Fitting a minibinder to a bacterial cytidine deaminase

A phenylalanine sits in a loop at the very start of cytidine deaminase from Xanthomonadales, offering a binder an aromatic ring to gather around. Beside it lie a helix rich in acidic residues and a partly hydrophobic stretch of strand.

The target sequence: MPFHPDDDRLIELAQSALQHSHAPYSGFHVGAALLSASGQLHSGCNVESAAYPLTSCAERAAVTAAVRAEGSSLRIVRAVVLARSDGQDRAASPCGGCRQLLWEFGHALQVVFRGADGELQCLPIDALLPAAFGLPR

The starting design, an 81-residue minibinder: MLSEEEYIRLGKEFLKKLGYDPNKYELVAARFEEVEGGPDQWRLYFQDKEDPSIVLVLFIDAETGELNPNEPMRVLRIKYN

Backbone model:
């Protein structure tokens, strides 16, 4: 079944998170919300820094919060990523680094995001990152 | 709390009242939600049978059984690819 009953709650949470975003340089505010396999919801927003390597994306912040709450056994089943700038909803999909990060916590996780046509869409993470990789342990 | 069959019937009555044909929608989920500062509520999720990207969400006051006057319904549109 393509619909998940937590989609509206995840959208609400991602929208709430982006309202707290710190984006003084780009004005591009991003919020992310995650549903874990345990049924918990987590969120994060982007935080920009003039020291560019210290800038943190919303998805990374949300994963950090989720791991802090649930530990290293965290598995993510669904994510919502939303963006706004200039008072308008904007297209935004996870960047390549954040796609890899999310994939590591759920190879089959579904991502809801606004596409270039301005509409929300849901794709599995492996459709966004067909060349995902793991490192030997 | 009302049974799932009672929520289906109630939700279909409200869909009709809101101008929607209840036969075009299927109840796919119901969620009870405790609300801070307000009455607890149900979210009823009615998916369009012909366009699964569309889900109507009805917000029903759990104490009175009436639609939330501030947000009786929300339309979710998510394309599943």
């Amino acid at each position: 079944m393509p619909f998940h009953p937590d989609d509206d709650r995840l959208i609400e949470l991602a929208q709430s998170a982006l309202q707290h975003s710190h984006a003084p340089y780009s004005g591009f505010h991003v919020g992310a919300a995650l549903l874990s396999a345990s049924g918990q919801l987590h969120s994060g927003c982007n935080v920009e820094s003039a020291a560019y390597p210290l800038t943190s994306c919303a998805e990374r912040a949300a994963v950090t919060a989720a791991v802090r709450a649930e530990g290293s056994s965290l598995r993510i089943v669904r994510a919502v990523v939303l963006a706004r700038s200039d008072g308008q909803d904007r297209a935004a999909s996870p960047c390549g680094g954040c796609r890899q990060l999310l994939w590591e916590f759920g190879h089959a996780l579904q991502v809801v995001f606004r596409g270039a046509d301005g509409e929300l869409q849901c794709l599995p993470i492996d459709a966004l990152l067909p060349a995902a990789f793991g490192l030997p342990r | 709390m009302l049974s799932e069959e009672e929520y289906i019937r109630l939700g279909k009555e409200f869909l009709k009242k809101l101008g929607y044909d209840p036969n075009k929608y299927e109840l796919v989920a119901a969620r009870f939600e405790e609300v801070e500062g307000g009455p607890d509520q149900w979210r009823l999720y009615f998916q369009d049978k012909e366009d699964p990207s569309i889900v109507l969400v009805l917000f029903i006051d759990a104490e009175t059984g009436e639609l939330n006057p501030n947000e009786p319904m929300r339309v979710l549109r998510i394309k599943y690819n």

The binder presents a four-stranded sheet to the target's F3 and the helix carrying D7, D8 and E12, while its tail pairs with the target's strand at L120 and C122. All structures and changes in binding here come from calculation, not experiment. Edits are always to the binder, and each trial is compared with the best design so far.

What does I to M at position 78 do? It makes a poorer predicted binder. On the fourth strand, I78 lies against the target's D7, V112, L120 and Q121. Methionine keeps these and adds C122, but the binder loses hydrogen bonds from Y80 to D7 and from N81 to the C122 backbone. Branched isoleucine may seat the tail better, and it stays.

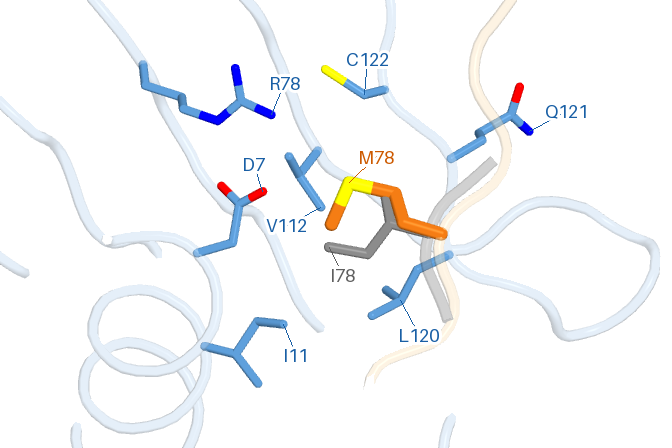
I to M at position 78 near the target's D7, V112 and L120, with the old side chain gray, the new one orange and target residues blue. These views use one predicted model apiece and draw its polar contacts as dashes; the text counts only contacts that most of the models share.

How about V to L at position 55 with L to M at position 76? Predicted binding is reduced, and neither is kept. On the third strand, leucine meets the target's F3 as valine did. On the fourth, methionine retains D8 but lets go of F3, so thinner cover for that ring may be the cost.

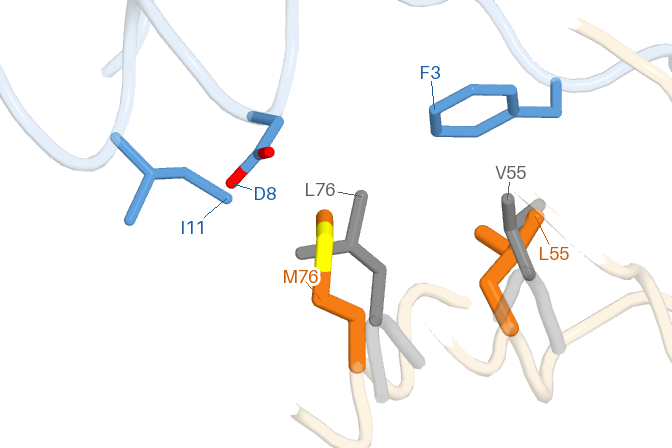
The edits at positions 55 and 76, with the target's F3, D8 and I11.

What comes of Y to K at position 45 and V to Y at position 57? The pair is strongly disfavored by the calculation, which yields no reliable complex. Y45, on the second strand, had rested against the target's F3 and hydrogen-bonded to D8 and the P5 backbone, while V57 only grazed D8. Losing one ring or crowding in another could be responsible.

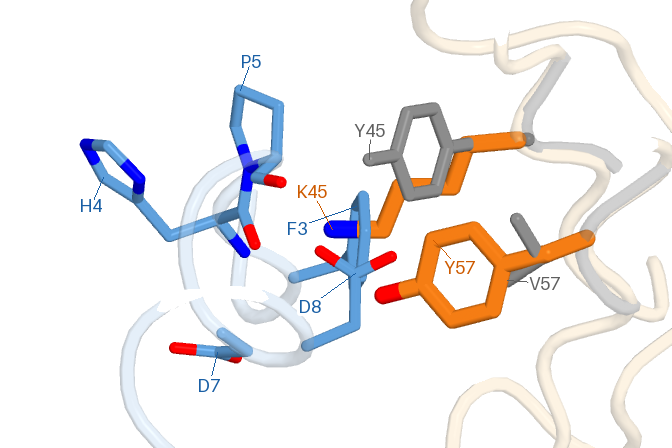
The edits at positions 45 and 57, laid onto the earlier pose near the target's F3, P5 and D8.

And R to K at position 43 with I to A at position 78? These are predicted to be very damaging, leaving no trustworthy pose. R43 had formed salt bridges to the target's D8 and E12. Lysine keeps the charge with less reach, and alanine gives up most of the bulk facing V112 and L120; either might matter.

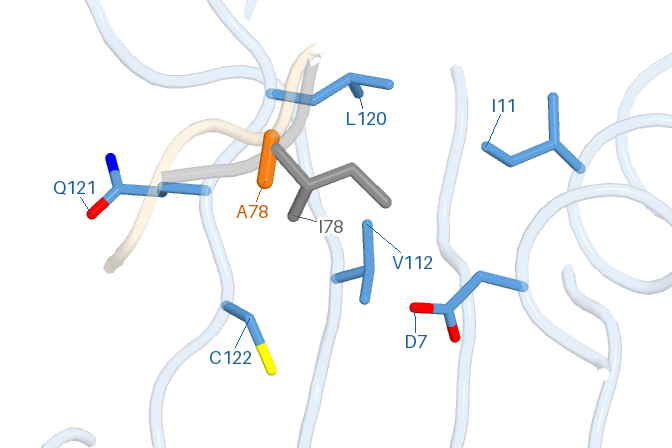
I to A at position 78, laid onto the earlier pose beside the target's D7, V112 and L120.

What follows from A to H at position 29 and N to V at position 81? Predicted binding is improved, and both are carried forward. Histidine, on the first strand, meets the target's P5 as alanine did. The terminal valine keeps the backbone hydrogen bond to C122 and offers L123 a greasier neighbor. The binder's R31 also shifts to hydrogen-bond with the P5 backbone. Neither edit can be credited alone.

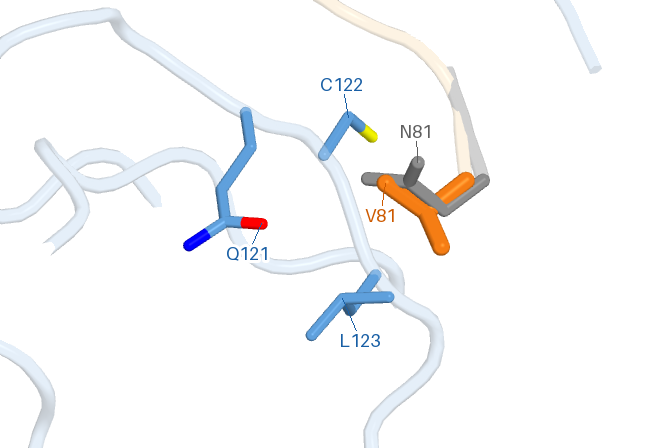
N to V at position 81, with the target's Q121, C122 and L123.

How do Y to F at position 45 and V to M at position 55 fare? The result is a far poorer predicted binder, with no dependable placement. Both original residues touched the target's F3. Phenylalanine drops the hydroxyl that bonded to D8, and methionine puts a longer chain beside F3, but this trial cannot separate their effects.

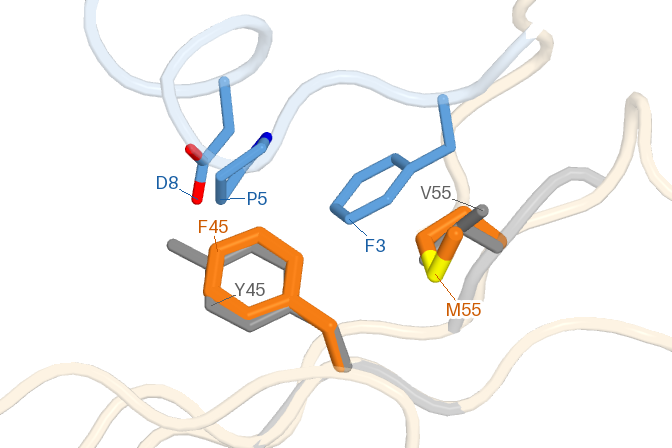
The edits at positions 45 and 55, laid onto the earlier pose with the target's F3, P5 and D8.

What about R to K at position 31 with L to Y at position 76? They are predicted to be strongly deleterious. Lysine keeps the hydrogen bond to the target's P5 but moves its salt bridge from D6 to D8. Tyrosine adds I11 to its contact with D8, and the binder's V28 leaves F3. These modest shifts do not readily explain so large a drop.

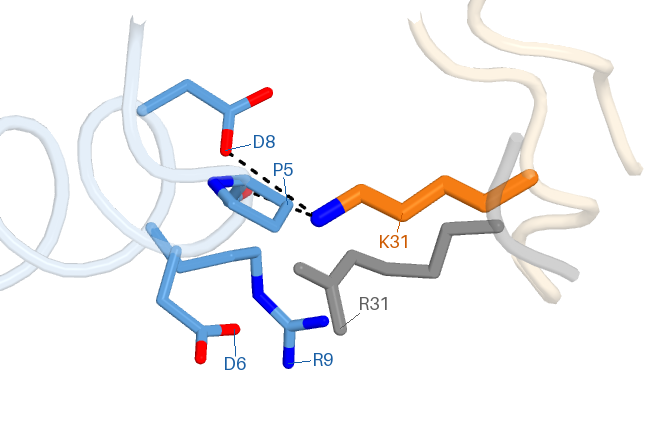
R to K at position 31, among the target's P5, D6, D8 and R9.

Where do Y to D at position 45 and R to Q at position 74 lead? Predicted binding is greatly reduced, and the pose becomes uncertain. Aspartate puts a negative charge where a ring met the target's F3 and D8, while glutamine removes a salt bridge to E12. Both plausibly clash with the needs of an acidic helix.

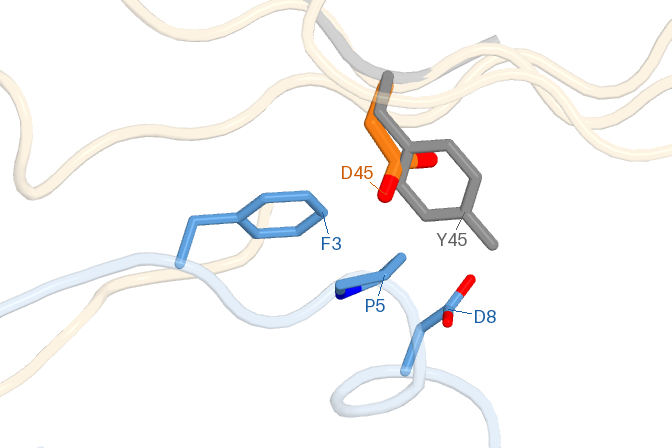
Y to D at position 45, laid onto the earlier pose near the target's F3 and D8.

What happens with R to K at position 74 and I to Y at position 78? The calculation heavily disfavors them and finds no convincing complex. Lysine could in principle still pair with the target's E12. Tyrosine may be too bulky for isoleucine's place by V112 and L120, though the blame cannot be assigned.

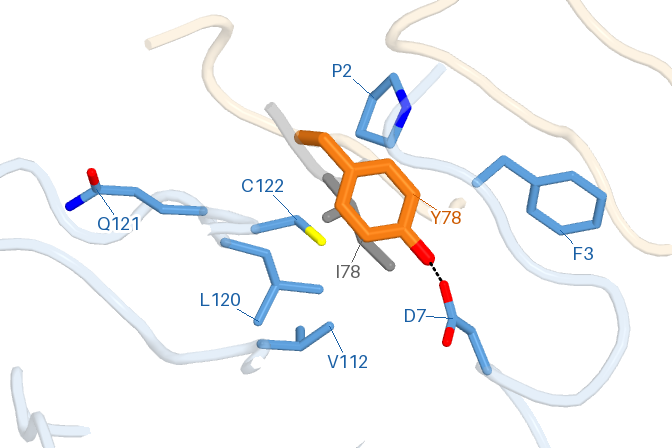
I to Y at position 78, with the target's F3, D7, V112 and L120.

What is the effect of V to I at position 57? It is predicted to be beneficial and joins the best design so far. Valine hardly reached the target's D8 from the third strand, whereas isoleucine settles against it. The extra carbon probably fills a small gap, outweighing looser contact from the binder's R74 to E12 and L76 to D8.

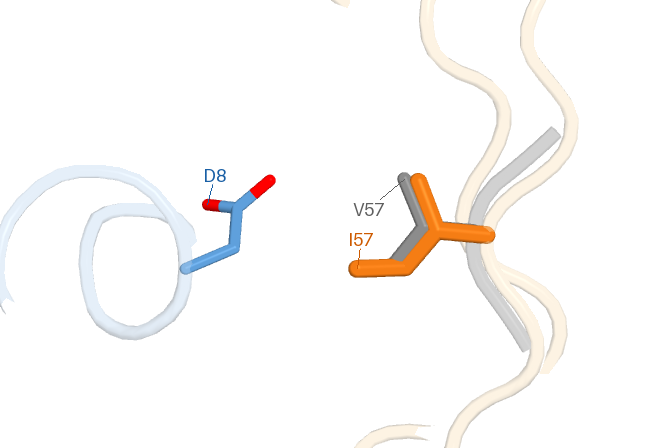
V to I at position 57, beside the target's D8.

Does M to L at position 73 change anything? Predicted binding is essentially unchanged, so methionine stays. Neither side chain makes lasting contact with the target from this spot on the fourth strand, which likely explains the indifference.

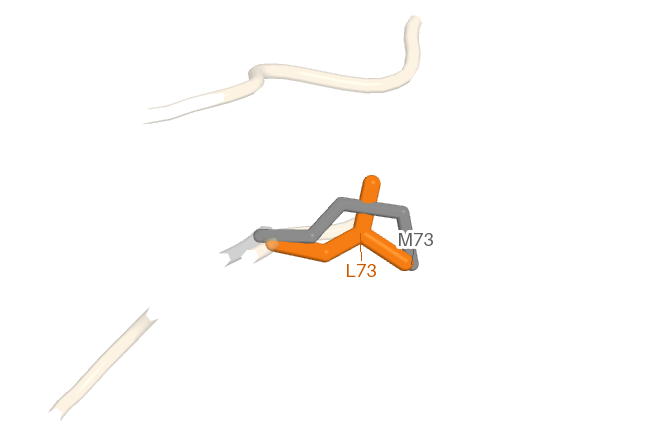
M to L at position 73, with no target residue close enough to draw.

How does I to F at position 78 go with Y to V at position 80? The combination is a poorer predicted binder. F78 extends to the target's P2 and F3, but V80 abandons tyrosine's contacts with P2, F3 and C122. The binder's K79 and V81 also lose their backbone hydrogen bonds to C122, suggesting that the wider reach does not repay weaker strand pairing.

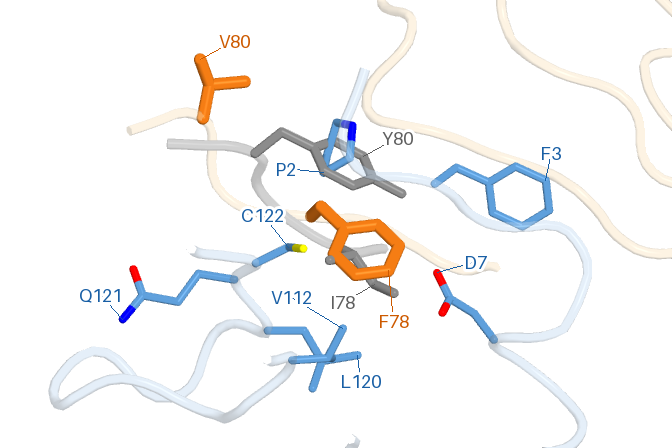
The edits at positions 78 and 80, with the target's P2, F3, L120 and C122.

What does V to Y at position 28 bring? It is disfavored by the calculation. From the first strand, valine touched the target's F3, and tyrosine adds M1 and P5. The contacts offer no clear reason for the decline, but touching more of the target is evidently not enough.

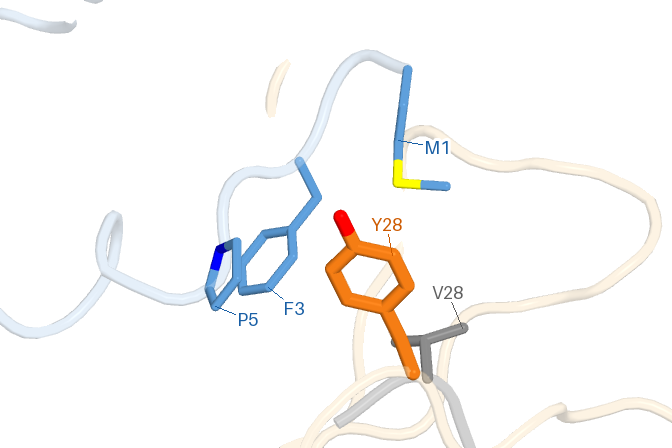
V to Y at position 28, with the target's M1, F3 and P5.

And H to V at position 29 with Y to F at position 80? Together they are predicted to be highly damaging. Histidine by now touches the target's F3 as well as P5, and valine keeps only P5. F80 holds P2 but loses F3 and C122. Withdrawing from F3 on both sides may contribute, even though the binder's L76 moves toward it.

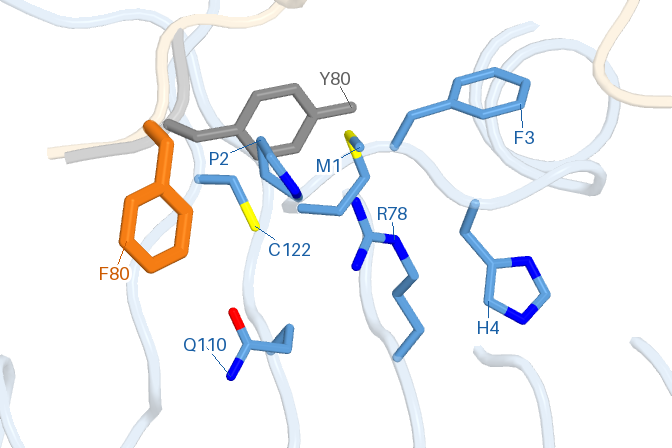
Y to F at position 80, near the target's P2, F3, R78 and C122.

What results from L to I at position 44 and Y to F at position 45? This is a better predicted binder, and both edits are kept. Position 44 makes no steady target contact before or after. F45 still lies against the target's F3 and D8 without the hydrogen bond, and the binder's Y80 gains one to the target's R78 while leaving F3. The hydroxyl at 45 thus seems dispensable here, casting suspicion on M55 in the earlier pairing, although the surrounding sequence differs.

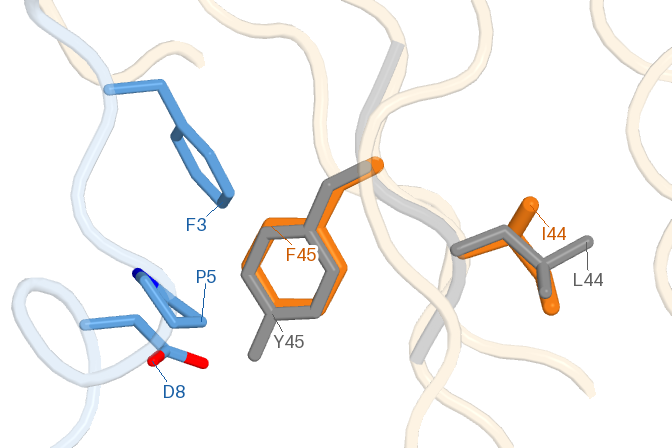
The edits at positions 44 and 45, with the target's F3, P5 and D8.

What about R to Y at position 43? Predicted binding is sharply reduced, with no credible pose. Arginine reached from the second strand to the target's D8 and E12, and neutral tyrosine cannot replace those salt bridges. As this edit comes alone, it is good evidence that the arginine matters.

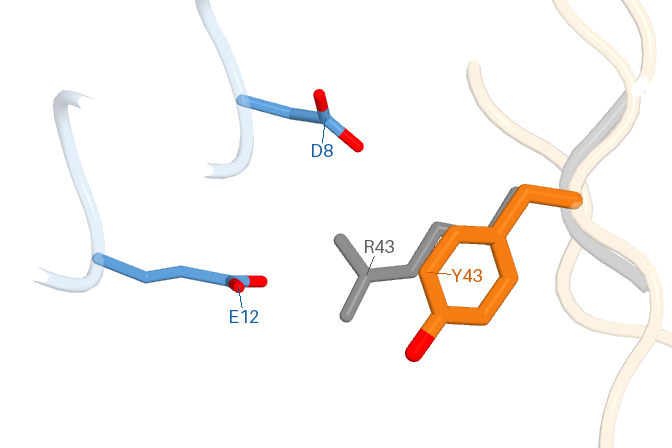
R to Y at position 43, laid onto the earlier pose with the target's D8 and E12.

The overall best design carries H29, I44, F45, I57 and V81. It is a far better predicted binder than the start, with a confidently modelled interface.

Its sequence: MLSEEEYIRLGKEFLKKLGYDPNKYELVHARFEEVEGGPDQWRIFFQDKEDPSIVLILFIDAETGELNPNEPMRVLRIKYV

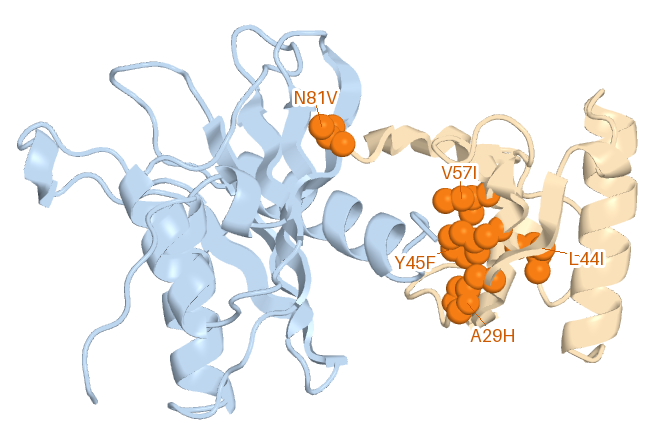
The whole final complex, with the target pale blue, the binder pale orange and side chains that differ from the start as orange spheres.

For this target, the predictions favor surrounding F3 with small valines at binder positions 28 and 55 and rings at 29 and 45. On the acidic helix, they favor arginine at 43 spanning D8 and E12, and isoleucine at 57 snug against D8. The arginines at 31 and 74 also pair with that helix, though they were only changed alongside other edits.

Along the target's strand, the favored arrangement is isoleucine at 78 against V112 and L120, tyrosine at 80 by P2 and C122, and backbone pairing through K79 and V81. The calculations argue against removing the charge at 43, placing a large ring at 28 or loosening the tail's hydrogen bonds. Every variant with a charge at 45 or a replacement at 55 or 78 also fares worse, though most of that evidence comes from paired edits.